# A nanobody against the Lj965 prophage protein

An arginine projects from a strand of the target, the Lj965 prophage protein, and meets a cluster of aromatic rings and an aspartate on the nanobody. The rest of the site spans neighbouring strands, a helix and loops, with more arginines and lysines among them.

Target sequence: MTTIIGFEEYFSKIERKNCMRLIPVKQATTLLKRICNDKSKYREIKLLTAKKGRSITVKNNGIELTLIENGYLHFSKNYSLKEISTCRHAVQAAFRKEFPRSNRAYLMTVLE

Starting nanobody: EVQLVESGGGLVQAGGSLRLSCVASGIMFASSPNAWYRQPPGNERDWVATIEDDETDYADSVKGRFTVSRDNAKNTLYLQMNSLEPEDTATYYCWDDAHQIWGQGTLVTVSS

Structure prediction before any mutation:
């Protein structure tokens, strides 16, 4: 049922848009530091540029941090949460790369 | 039924003060990150302040004038707004990150 499946995809897009929040890049940087911790409340943070053409996604499963870049770079890389400074450096470098002139970013979060 | 209900908005003269409340029902704020956002007429919903446990963060435009706080016993999030300016005119929304829900909003109008 492609139309019904298309309706569910449409409904899912509305829900994601409703949960998408606009924040200053300063607050985005703060959140990115917070997710790089094995005791983080956040399981996932996604940040999109104002035109939504570029994004970074950071996932934290309690043991590893997964950094996904979709913009100037297109890749996924895992980092050990035992090395918090390495995680923070990688995530902040990726954010600076993908958001070089941004003042604000769209934010989506997942908690556990 | 899960909902967040804002109150305390209204018309106020520039330089005045208002205290907004957001009461949660069907969920507990507990240790969830909670936030206030505002939507000025004709604009996007913008971040104002966040409280996570005892840690607070503020948008630069409201620092020193606004204070976010939470009373877990009353399951209520507050926003104390002092030295209000016409640019603070907006619908103010309560956000609960753990449950990904918004309140209905409360309108604040600051006249000169």
């Amino acid at each position: 049922m492609t139309t019904i499946i298309g309706f569910e995809e449409y409904f899912s897009k509305i829900e994601r848009k409703n949960c998408m929040r606009l924040i200053p890049v300063k607050q985005a940087t703060t959140l990115l530091k917070r997710i790089c911790n094995d005791k983080s409340k956040y399981r996932e943070i996604k940040l999109l540029t104002a035109k939504k053409g570029r994004s970074i996604t950071v996932k934290n499963n309690g043991i590893e941090l997964t950094l996904i870049e979709n913009g100037y770079l297109h890749f996924s890389k895992n980092y050990s949460l035992k090395e918090i400074s390495t995680c923070r450096h990688a995530v902040q470098a990726a954010f600076r790369k993908e958001f070089p002139r941004s003042n604000r970013a769209y934010l989506m979060t997942v908690l556990e | 039924e899960v909902q967040l209900v804002e109150s305390g908005g209204g018309l106020v003269q520039a330089g005045g003060s208002l205290r907004l409340s957001c009461v949660a029902s069907g969920i507990m704020f507990a240790s969830s990150p909670n936030a206030w956002y505002r939507q000025p007429p004709g604009n996007e919903r913008d971040w104002v302040a966040t409280i996570e446990d005892d840690e607070t963060d503020y948008a630069d435009s409201v620092k020193g004038r606004f204070t976010v706080s939470r009373d877990n016993a009353k399951n209520t999030l507050y926003l104390q707004m002092n030295s209000l300016e016409p640019e603070d005119t907006a619908t103010y929304y309560c956000w609960d990150d753990a449950h990904q829900i918004w309140g209905q909003g409360t309108l604040v109008t600051v006249s000169s």

All structures and outcomes here are computed predictions, and none has been tested by experiment. Residues are numbered sequentially along each chain, not by an antibody scheme.

That arginine is the target's Arg21, and its binder partners are Tyr37, Trp95, Trp102 and Asp97. In the binder's CDR2 loop, Glu52, Glu55 and Asp57 form salt bridges with target Arg34, while Asp53 pairs with target Lys41. Each step makes substitutions in the working design, meaning the best nanobody so far, and is compared with it.

## The CDR loops and their edges

Q: What do E52Q, E55Y and D97L do to the starting design?

A: The variant is predicted to bind much more weakly. Glu52 and Glu55 can no longer offer negative charge to target Arg34, nor Asp97 to target Arg21. No reliable binding pose emerges, so the new contacts are unknown, but the lost charge pairing is a likely cause.

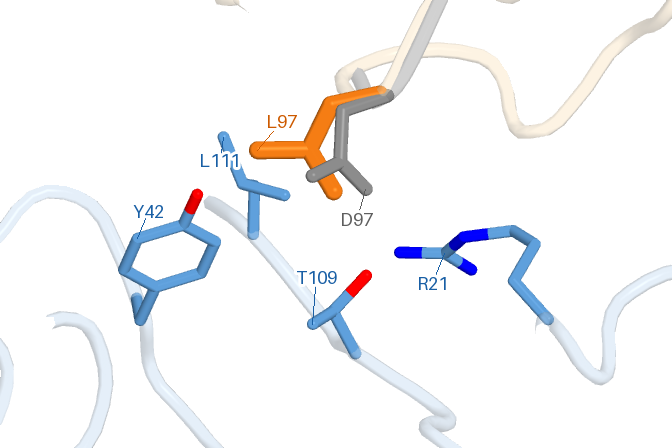
D97L overlaid on the earlier pose, with the old side chain gray, the new one orange, and target Arg21, Tyr42, Thr109 and Leu111 blue. In every panel, a dashed line is a polar contact in that particular model; the text counts only contacts that most of the models share.

Q: What about T56I with A98K?

A: This pair is predicted to bind more tightly and enters the working design. Position 56 has no steady target contact before or after, and position 98 only grazes target Leu111 either way, so their own contacts do not explain the gain. It may be indirect: binder Asp57 now hydrogen-bonds to and rests against target Gln27, and binder Glu55 settles against target Arg34.

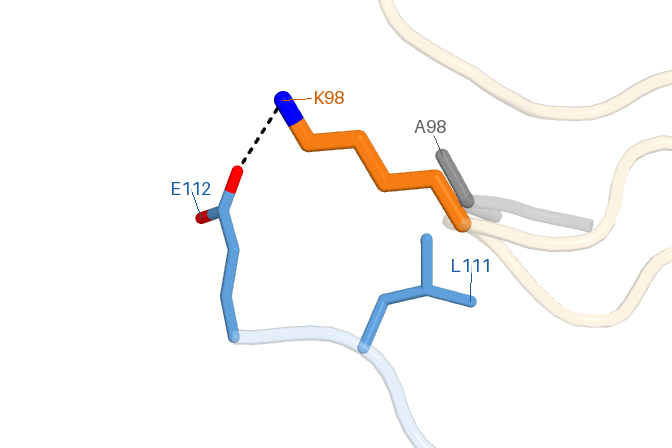
A98K beside target Leu111 and Glu112.

Q: How do S31T, P33I and Q100E fare?

A: Predicted binding is far weaker, with no dependable pose. In the working design, Ser31 brushes target Lys41, Pro33 lies against target Tyr42 and Leu111, and Gln100 hydrogen-bonds to target Thr109, backbone included. Glutamate lacks glutamine's hydrogen-bond donor, and replacing proline may reshape CDR1.

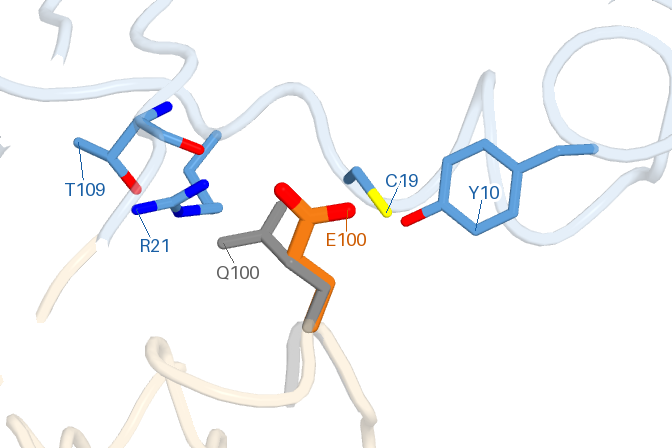
Q100E on the earlier pose, near target Cys19, Arg21 and Thr109.

Q: What follows from the aromatic substitutions P33F, E52Y and E55Y?

A: The nanobody is expected to bind much more weakly, and its placement becomes uncertain. Large rings replace the compact Pro33, the Glu52 beside target Lys41, and the Glu55 paired with target Arg34. Crowding and loss of negative charge could both contribute.

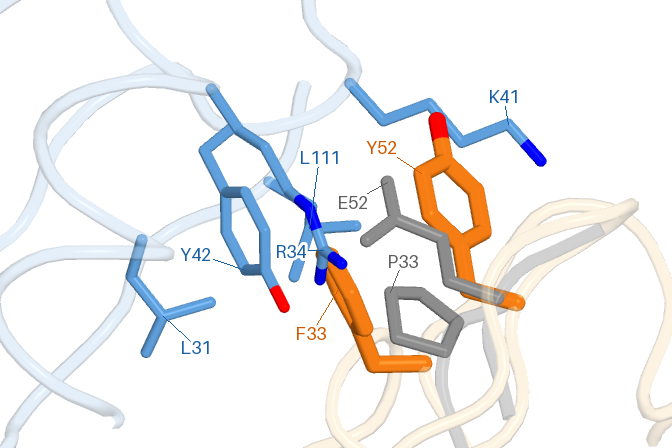
P33F and E52Y on the earlier pose, with target Arg34, Lys41, Tyr42 and Leu111.

Q: And S31L, K98L and Q100K?

A: Much weaker binding is predicted, without a clear pose. Positions 31 and 98 touch the target only lightly, whereas Gln100 sits against target Cys19 and bonds to Thr109. Lysine cannot accept a hydrogen bond as an amide can, and it may be repelled by target Arg21, though this step does not isolate its effect.

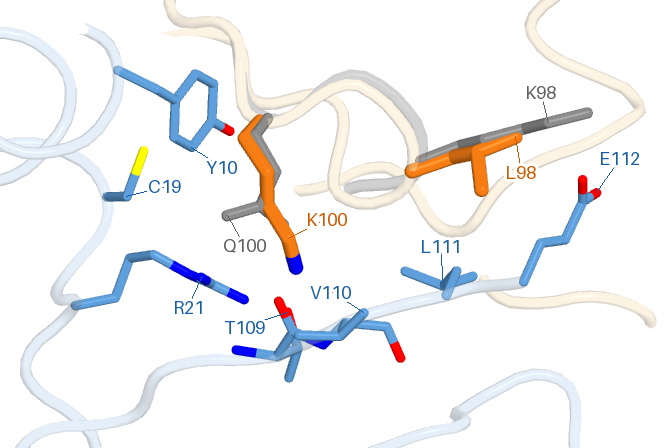
Q100K and K98L on the earlier pose, with target Cys19, Arg21, Thr109 and Leu111.

Q: What happens with D53E, W95E and Q100L?

A: The set is predicted to bind far more weakly and cannot be placed reliably. It lengthens the acid paired with target Lys41, removes the ring lying against target Cys19 and Arg21, and takes away the amide bonded to target Thr109. An extra acid near the arginine apparently cannot offset these changes.

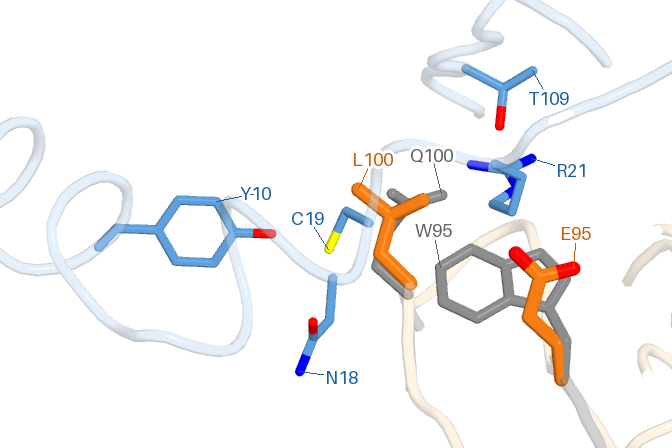
Q100L and W95E on the earlier pose, near target Cys19, Arg21 and Thr109.

## The helix face and the strand arginine

Q: What is the effect of E55Y with D57K?

A: Modelled binding weakens sharply, leaving no trustworthy pose. Both original acids form salt bridges with target Arg34, and Asp57 also hydrogen-bonds to target Gln27. Lysine puts a positive charge beside that arginine, plausibly turning attraction into repulsion.

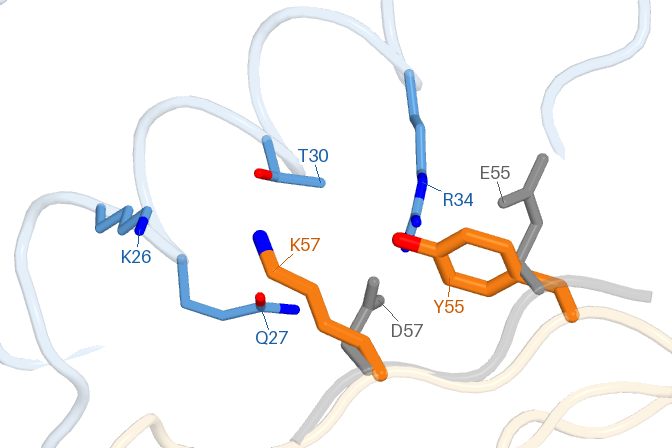
E55Y and D57K on the earlier pose, facing target Lys26, Gln27, Thr30 and Arg34.

Q: How does the design respond to S31Q, D53E and D57E?

A: It is predicted to bind much more weakly, with its pose unresolved. The acids facing target Lys41 and Arg34 keep their charge but each grows by a carbon, and position 31 also grows beside Lys41. This suggests that side-chain length matters as well as charge.

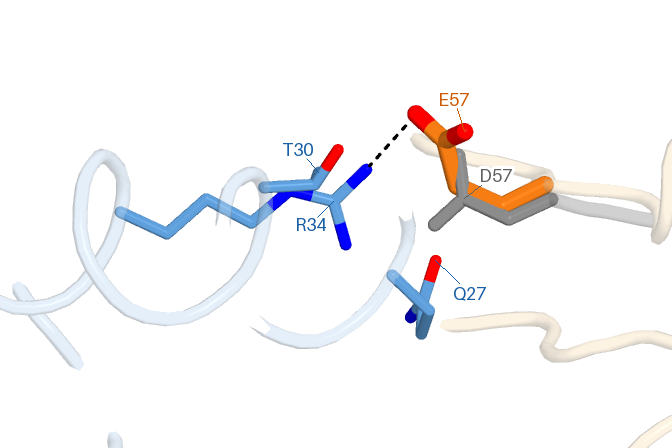
D57E with target Gln27, Thr30 and Arg34.

Q: What do S31G, D57E and D97E bring?

A: Predicted binding is again far weaker, but here the new contacts can be read. Glu57 keeps the salt bridge to target Arg34 and loses target Gln27. Glu97 still pairs with target Arg21 but trades its hydrogen bond to target Tyr42 for simple packing, while Gly31 still skims target Lys41.

Elsewhere, binder Gln100 loses its bond to the backbone of target Thr109, and binder Glu55 stops packing against Arg34. New links from binder Tyr37 to Arg21 and binder Glu52 to Arg34 do not seem to compensate. The shorter aspartates may fit the surrounding hydrogen bonds better.

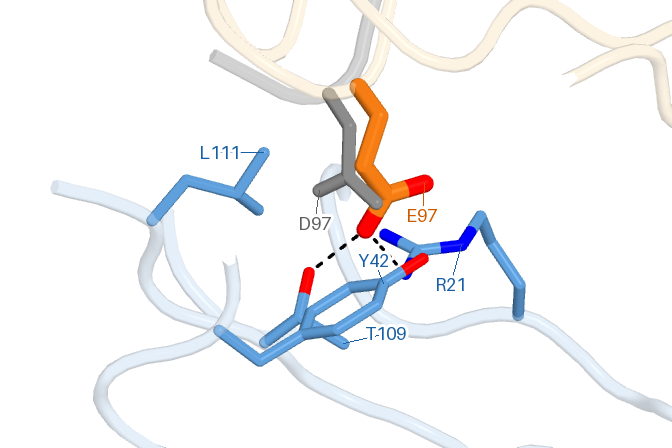
D97E among target Arg21, Tyr42, Thr109 and Leu111.

Q: What comes of D53S, D97K and K98R?

A: The variant is computed to bind much more weakly, with no settled pose. Serine removes the charge paired with target Lys41, and Lys97 reverses the charge facing target Arg21. These probably matter more than exchanging one basic residue for another at 98.

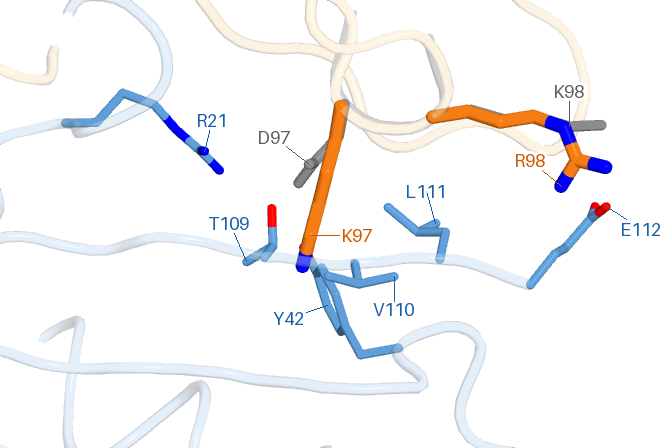
D97K and K98R on the earlier pose, with target Arg21, Tyr42, Thr109 and Leu111.

Q: How about S31A, D57S and D97L?

A: Expected binding falls steeply, and the pose is uncertain. Ser31 has little contact to lose, but Asp57 and Asp97 pair with target Arg34 and Arg21 respectively. Neutralizing both likely loosens CDR2 and CDR3 together.

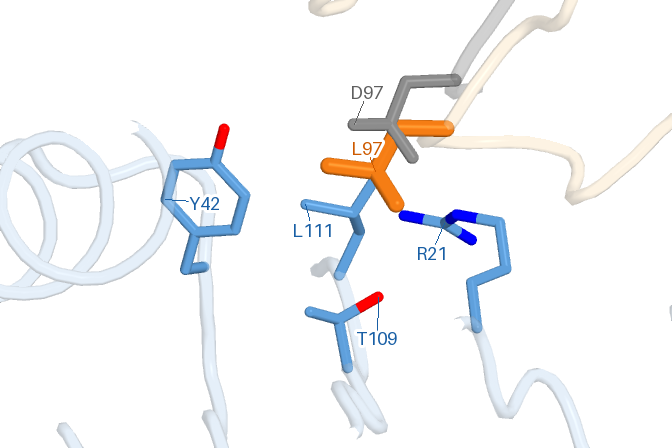
D97L beside target Arg21, Tyr42, Thr109 and Leu111.

Q: Where do S31G, W95Y and Q100F lead?

A: They lead to much weaker predicted binding and no reliable placement. Tyrosine offers target Cys19 and Arg21 a smaller ring than tryptophan does, and phenylalanine cannot reproduce glutamine's hydrogen bonds to target Thr109. Glycine may also make CDR1 more flexible.

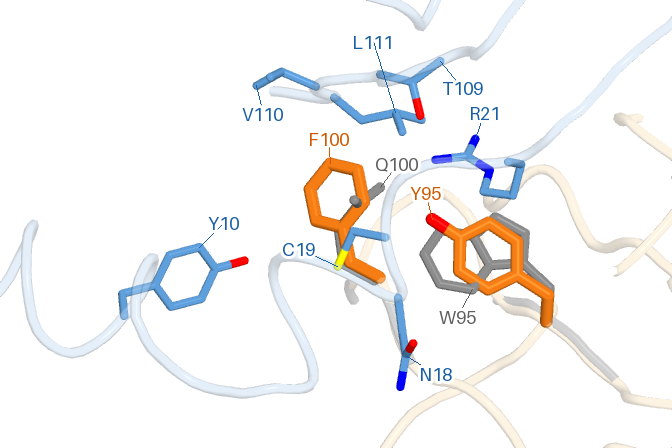
Q100F and W95Y on the earlier pose, near target Cys19, Arg21 and Thr109.

Q: What if D97L is paired with K98G?

A: The pair is predicted to bind far more weakly, again without a clear pose. Leucine might suit target Leu111, but it cannot supply Asp97's salt bridge to target Arg21 or its hydrogen bonds to target Tyr42 and Thr109. Every variant carrying D97L suffers similarly, which points to those polar contacts, although Gly98 could also loosen the loop.

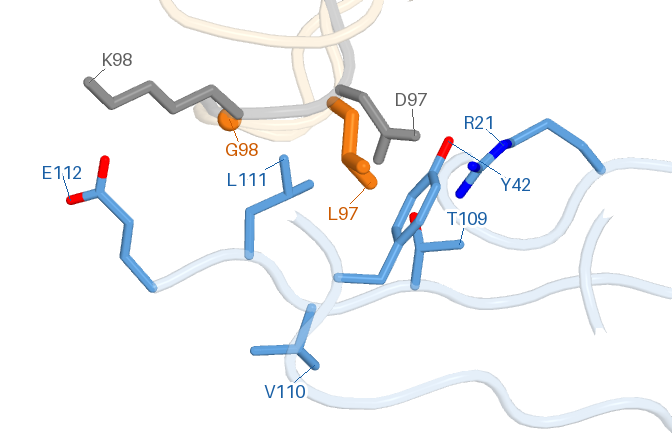
D97L and K98G on the earlier pose, with target Arg21, Tyr42, Thr109 and Leu111.

Q: What results from S31L, D57G and W95Y?

A: Binding is modelled as much weaker, and the new contacts cannot be read. Glycine leaves position 57 no side chain for target Gln27 or Arg34. The smaller ring against target Arg21 and the leucine near target Lys41 may add to the cost.

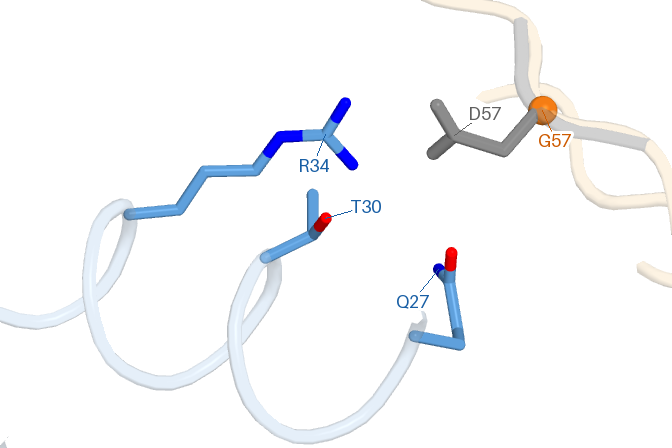
D57G on the earlier pose, opposite target Gln27, Thr30 and Arg34.

Q: How do P33A, E55Q and D57N compare with the working design?

A: They are predicted to make it bind far more weakly, with no dependable pose. The amides keep roughly the shape of the acids but cannot form salt bridges with target Arg34. Alanine also changes the surface offered to target Tyr42 and Leu111, so the cause cannot be assigned to one position.

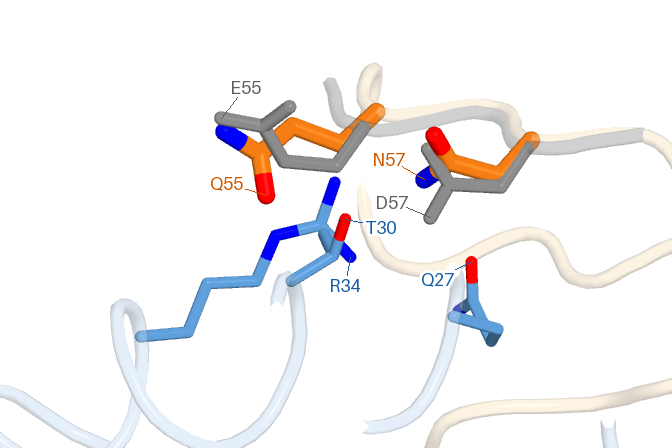
D57N and E55Q on the earlier pose, with target Gln27, Thr30 and Arg34.

## Around target Lys41 and Arg34

Q: What do A30D, S31D and E55Q change?

A: The result is predicted to bind more tightly and becomes the working design. Asp31 turns a glancing contact with target Lys41 into a salt bridge, while position 30 still makes no steady contact. Gln55 replaces its salt bridge to target Arg34 with a hydrogen bond and stays packed against it, and binder Trp95 loses contact with target Cys19. The added CDR1 charge may drive the gain. A neutral position 55 is evidently acceptable here, with Asp57 in place.

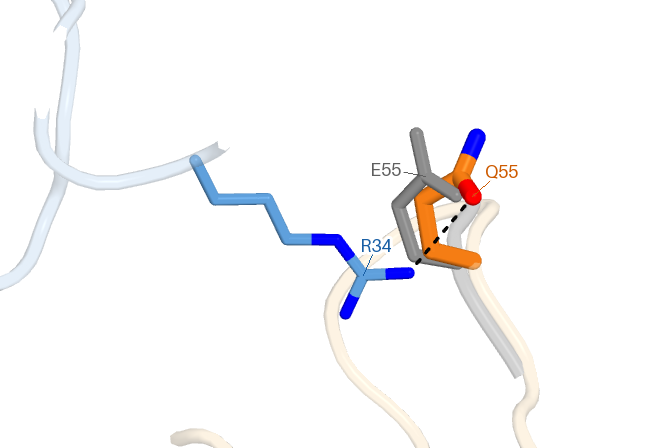
E55Q next to target Arg34.

Q: What happens with T50I, D53T and Q100K?

A: Far weaker binding is predicted, and the pose is unresolved. Thr50 only brushes target Gln27, but Asp53 pairs with target Lys41 and Gln100 hydrogen-bonds to target Thr109. Disturbing these polar links is a plausible cause, consistent with earlier steps at 53 and 100.

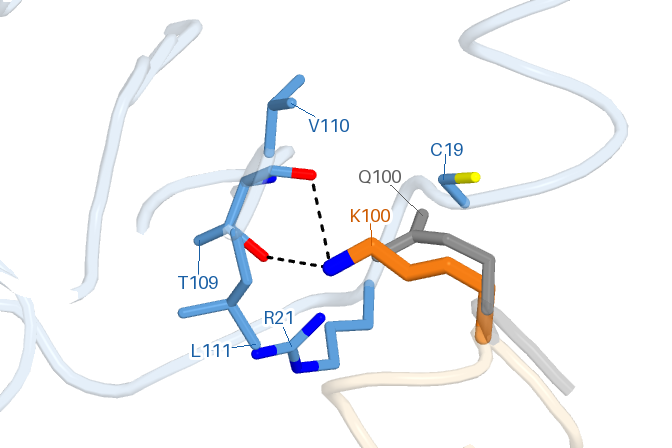
Q100K near target Cys19, Arg21 and Thr109.

Q: And M28F, N34T and E52D?

A: This variant is predicted to bind more tightly, so all three substitutions are carried forward. Glu52 pairs with target Arg34 and leans on target Lys41, whereas the shorter Asp52 forms a salt bridge with Lys41. Binder Asp31 gives up its own bridge to that lysine. Positions 28 and 34 of the binder have no steady target contact before or after, though they could shape CDR1. The contacts alone do not settle the source of the gain.

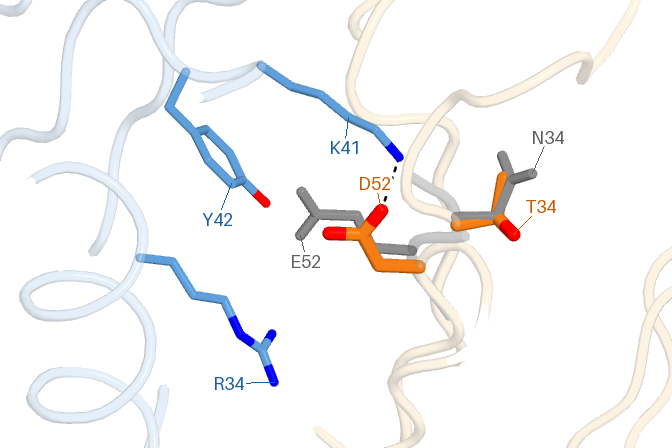
E52D and N34T with target Arg34, Lys41 and Tyr42.

Q: What is the effect of D31S, D57Q and K98Y?

A: The nanobody is expected to bind much more weakly. Ser31 lets go of target Lys41, and Gln57 leaves target Gln27 and Arg34 to rest against target Lys26. Tyr98 reaches beyond target Leu111 to Lys41 and Tyr42, but binder Pro33 loses its packing against Lys41 and Leu111. New polar links elsewhere, including binder Asp52 to target Arg34, apparently cannot repay these losses.

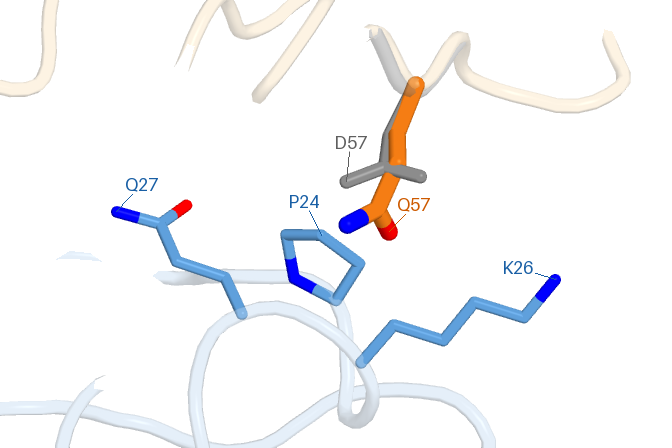
D57Q with the old binder laid onto the new pose, beside target Pro24, Lys26 and Gln27.

## The whole interface

The best design carries M28F, A30D, S31D, N34T, E52D, E55Q, T56I and A98K. It is predicted to bind much more tightly than the starting nanobody, with a confidently modelled interface.

Final nanobody: EVQLVESGGGLVQAGGSLRLSCVASGIFFDDSPTAWYRQPPGNERDWVATIDDDQIDYADSVKGRFTVSRDNAKNTLYLQMNSLEPEDTATYYCWDDKHQIWGQGTLVTVSS

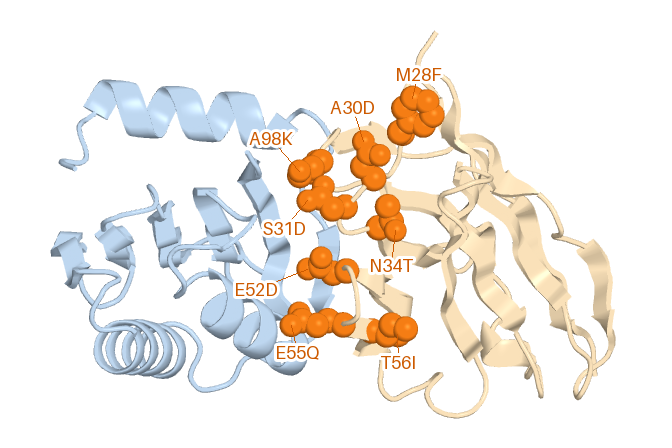
The final complex, with the target pale blue, the binder pale orange, and side chains that differ from the start as orange spheres.

The predictions favor short acidic side chains facing this target's basic residues. Because substitutions always come in groups, each positional preference is an inference. The best supported are binder Asp57, which joins target Arg34 and Gln27, and binder Asp97, which joins target Arg21, Tyr42 and Thr109. Every variant altering either is predicted to bind much more weakly, even with glutamate.

Near target Lys41, the favored binder has aspartates at 31, 52 and 53 and a compact proline at 33. Its position 55 can be a glutamine that hydrogen-bonds to target Arg34. In CDR3, the predictions favor tryptophan at 95 against target Arg21 and glutamine at 100 for target Thr109, with lysine at 98 accommodated beside target Leu111.

The binder's framework also carries much of the interface. Tyr37 and Trp102 lie against target Arg21, Trp47 makes a backbone hydrogen bond with target Leu22, Glu44 bonds to target Tyr106, and Asp46 and Asp60 pair with target Arg104 and Lys26. No step varies these positions, so their preferences remain open.

The predictions argue against neutralizing, reversing or lengthening the acids at 53, 57 and 97 in the ways tried, placing tyrosine at 52 or 55, or replacing Pro33, Trp95 or Gln100. They favor keeping that core and adjusting the loop residues around it.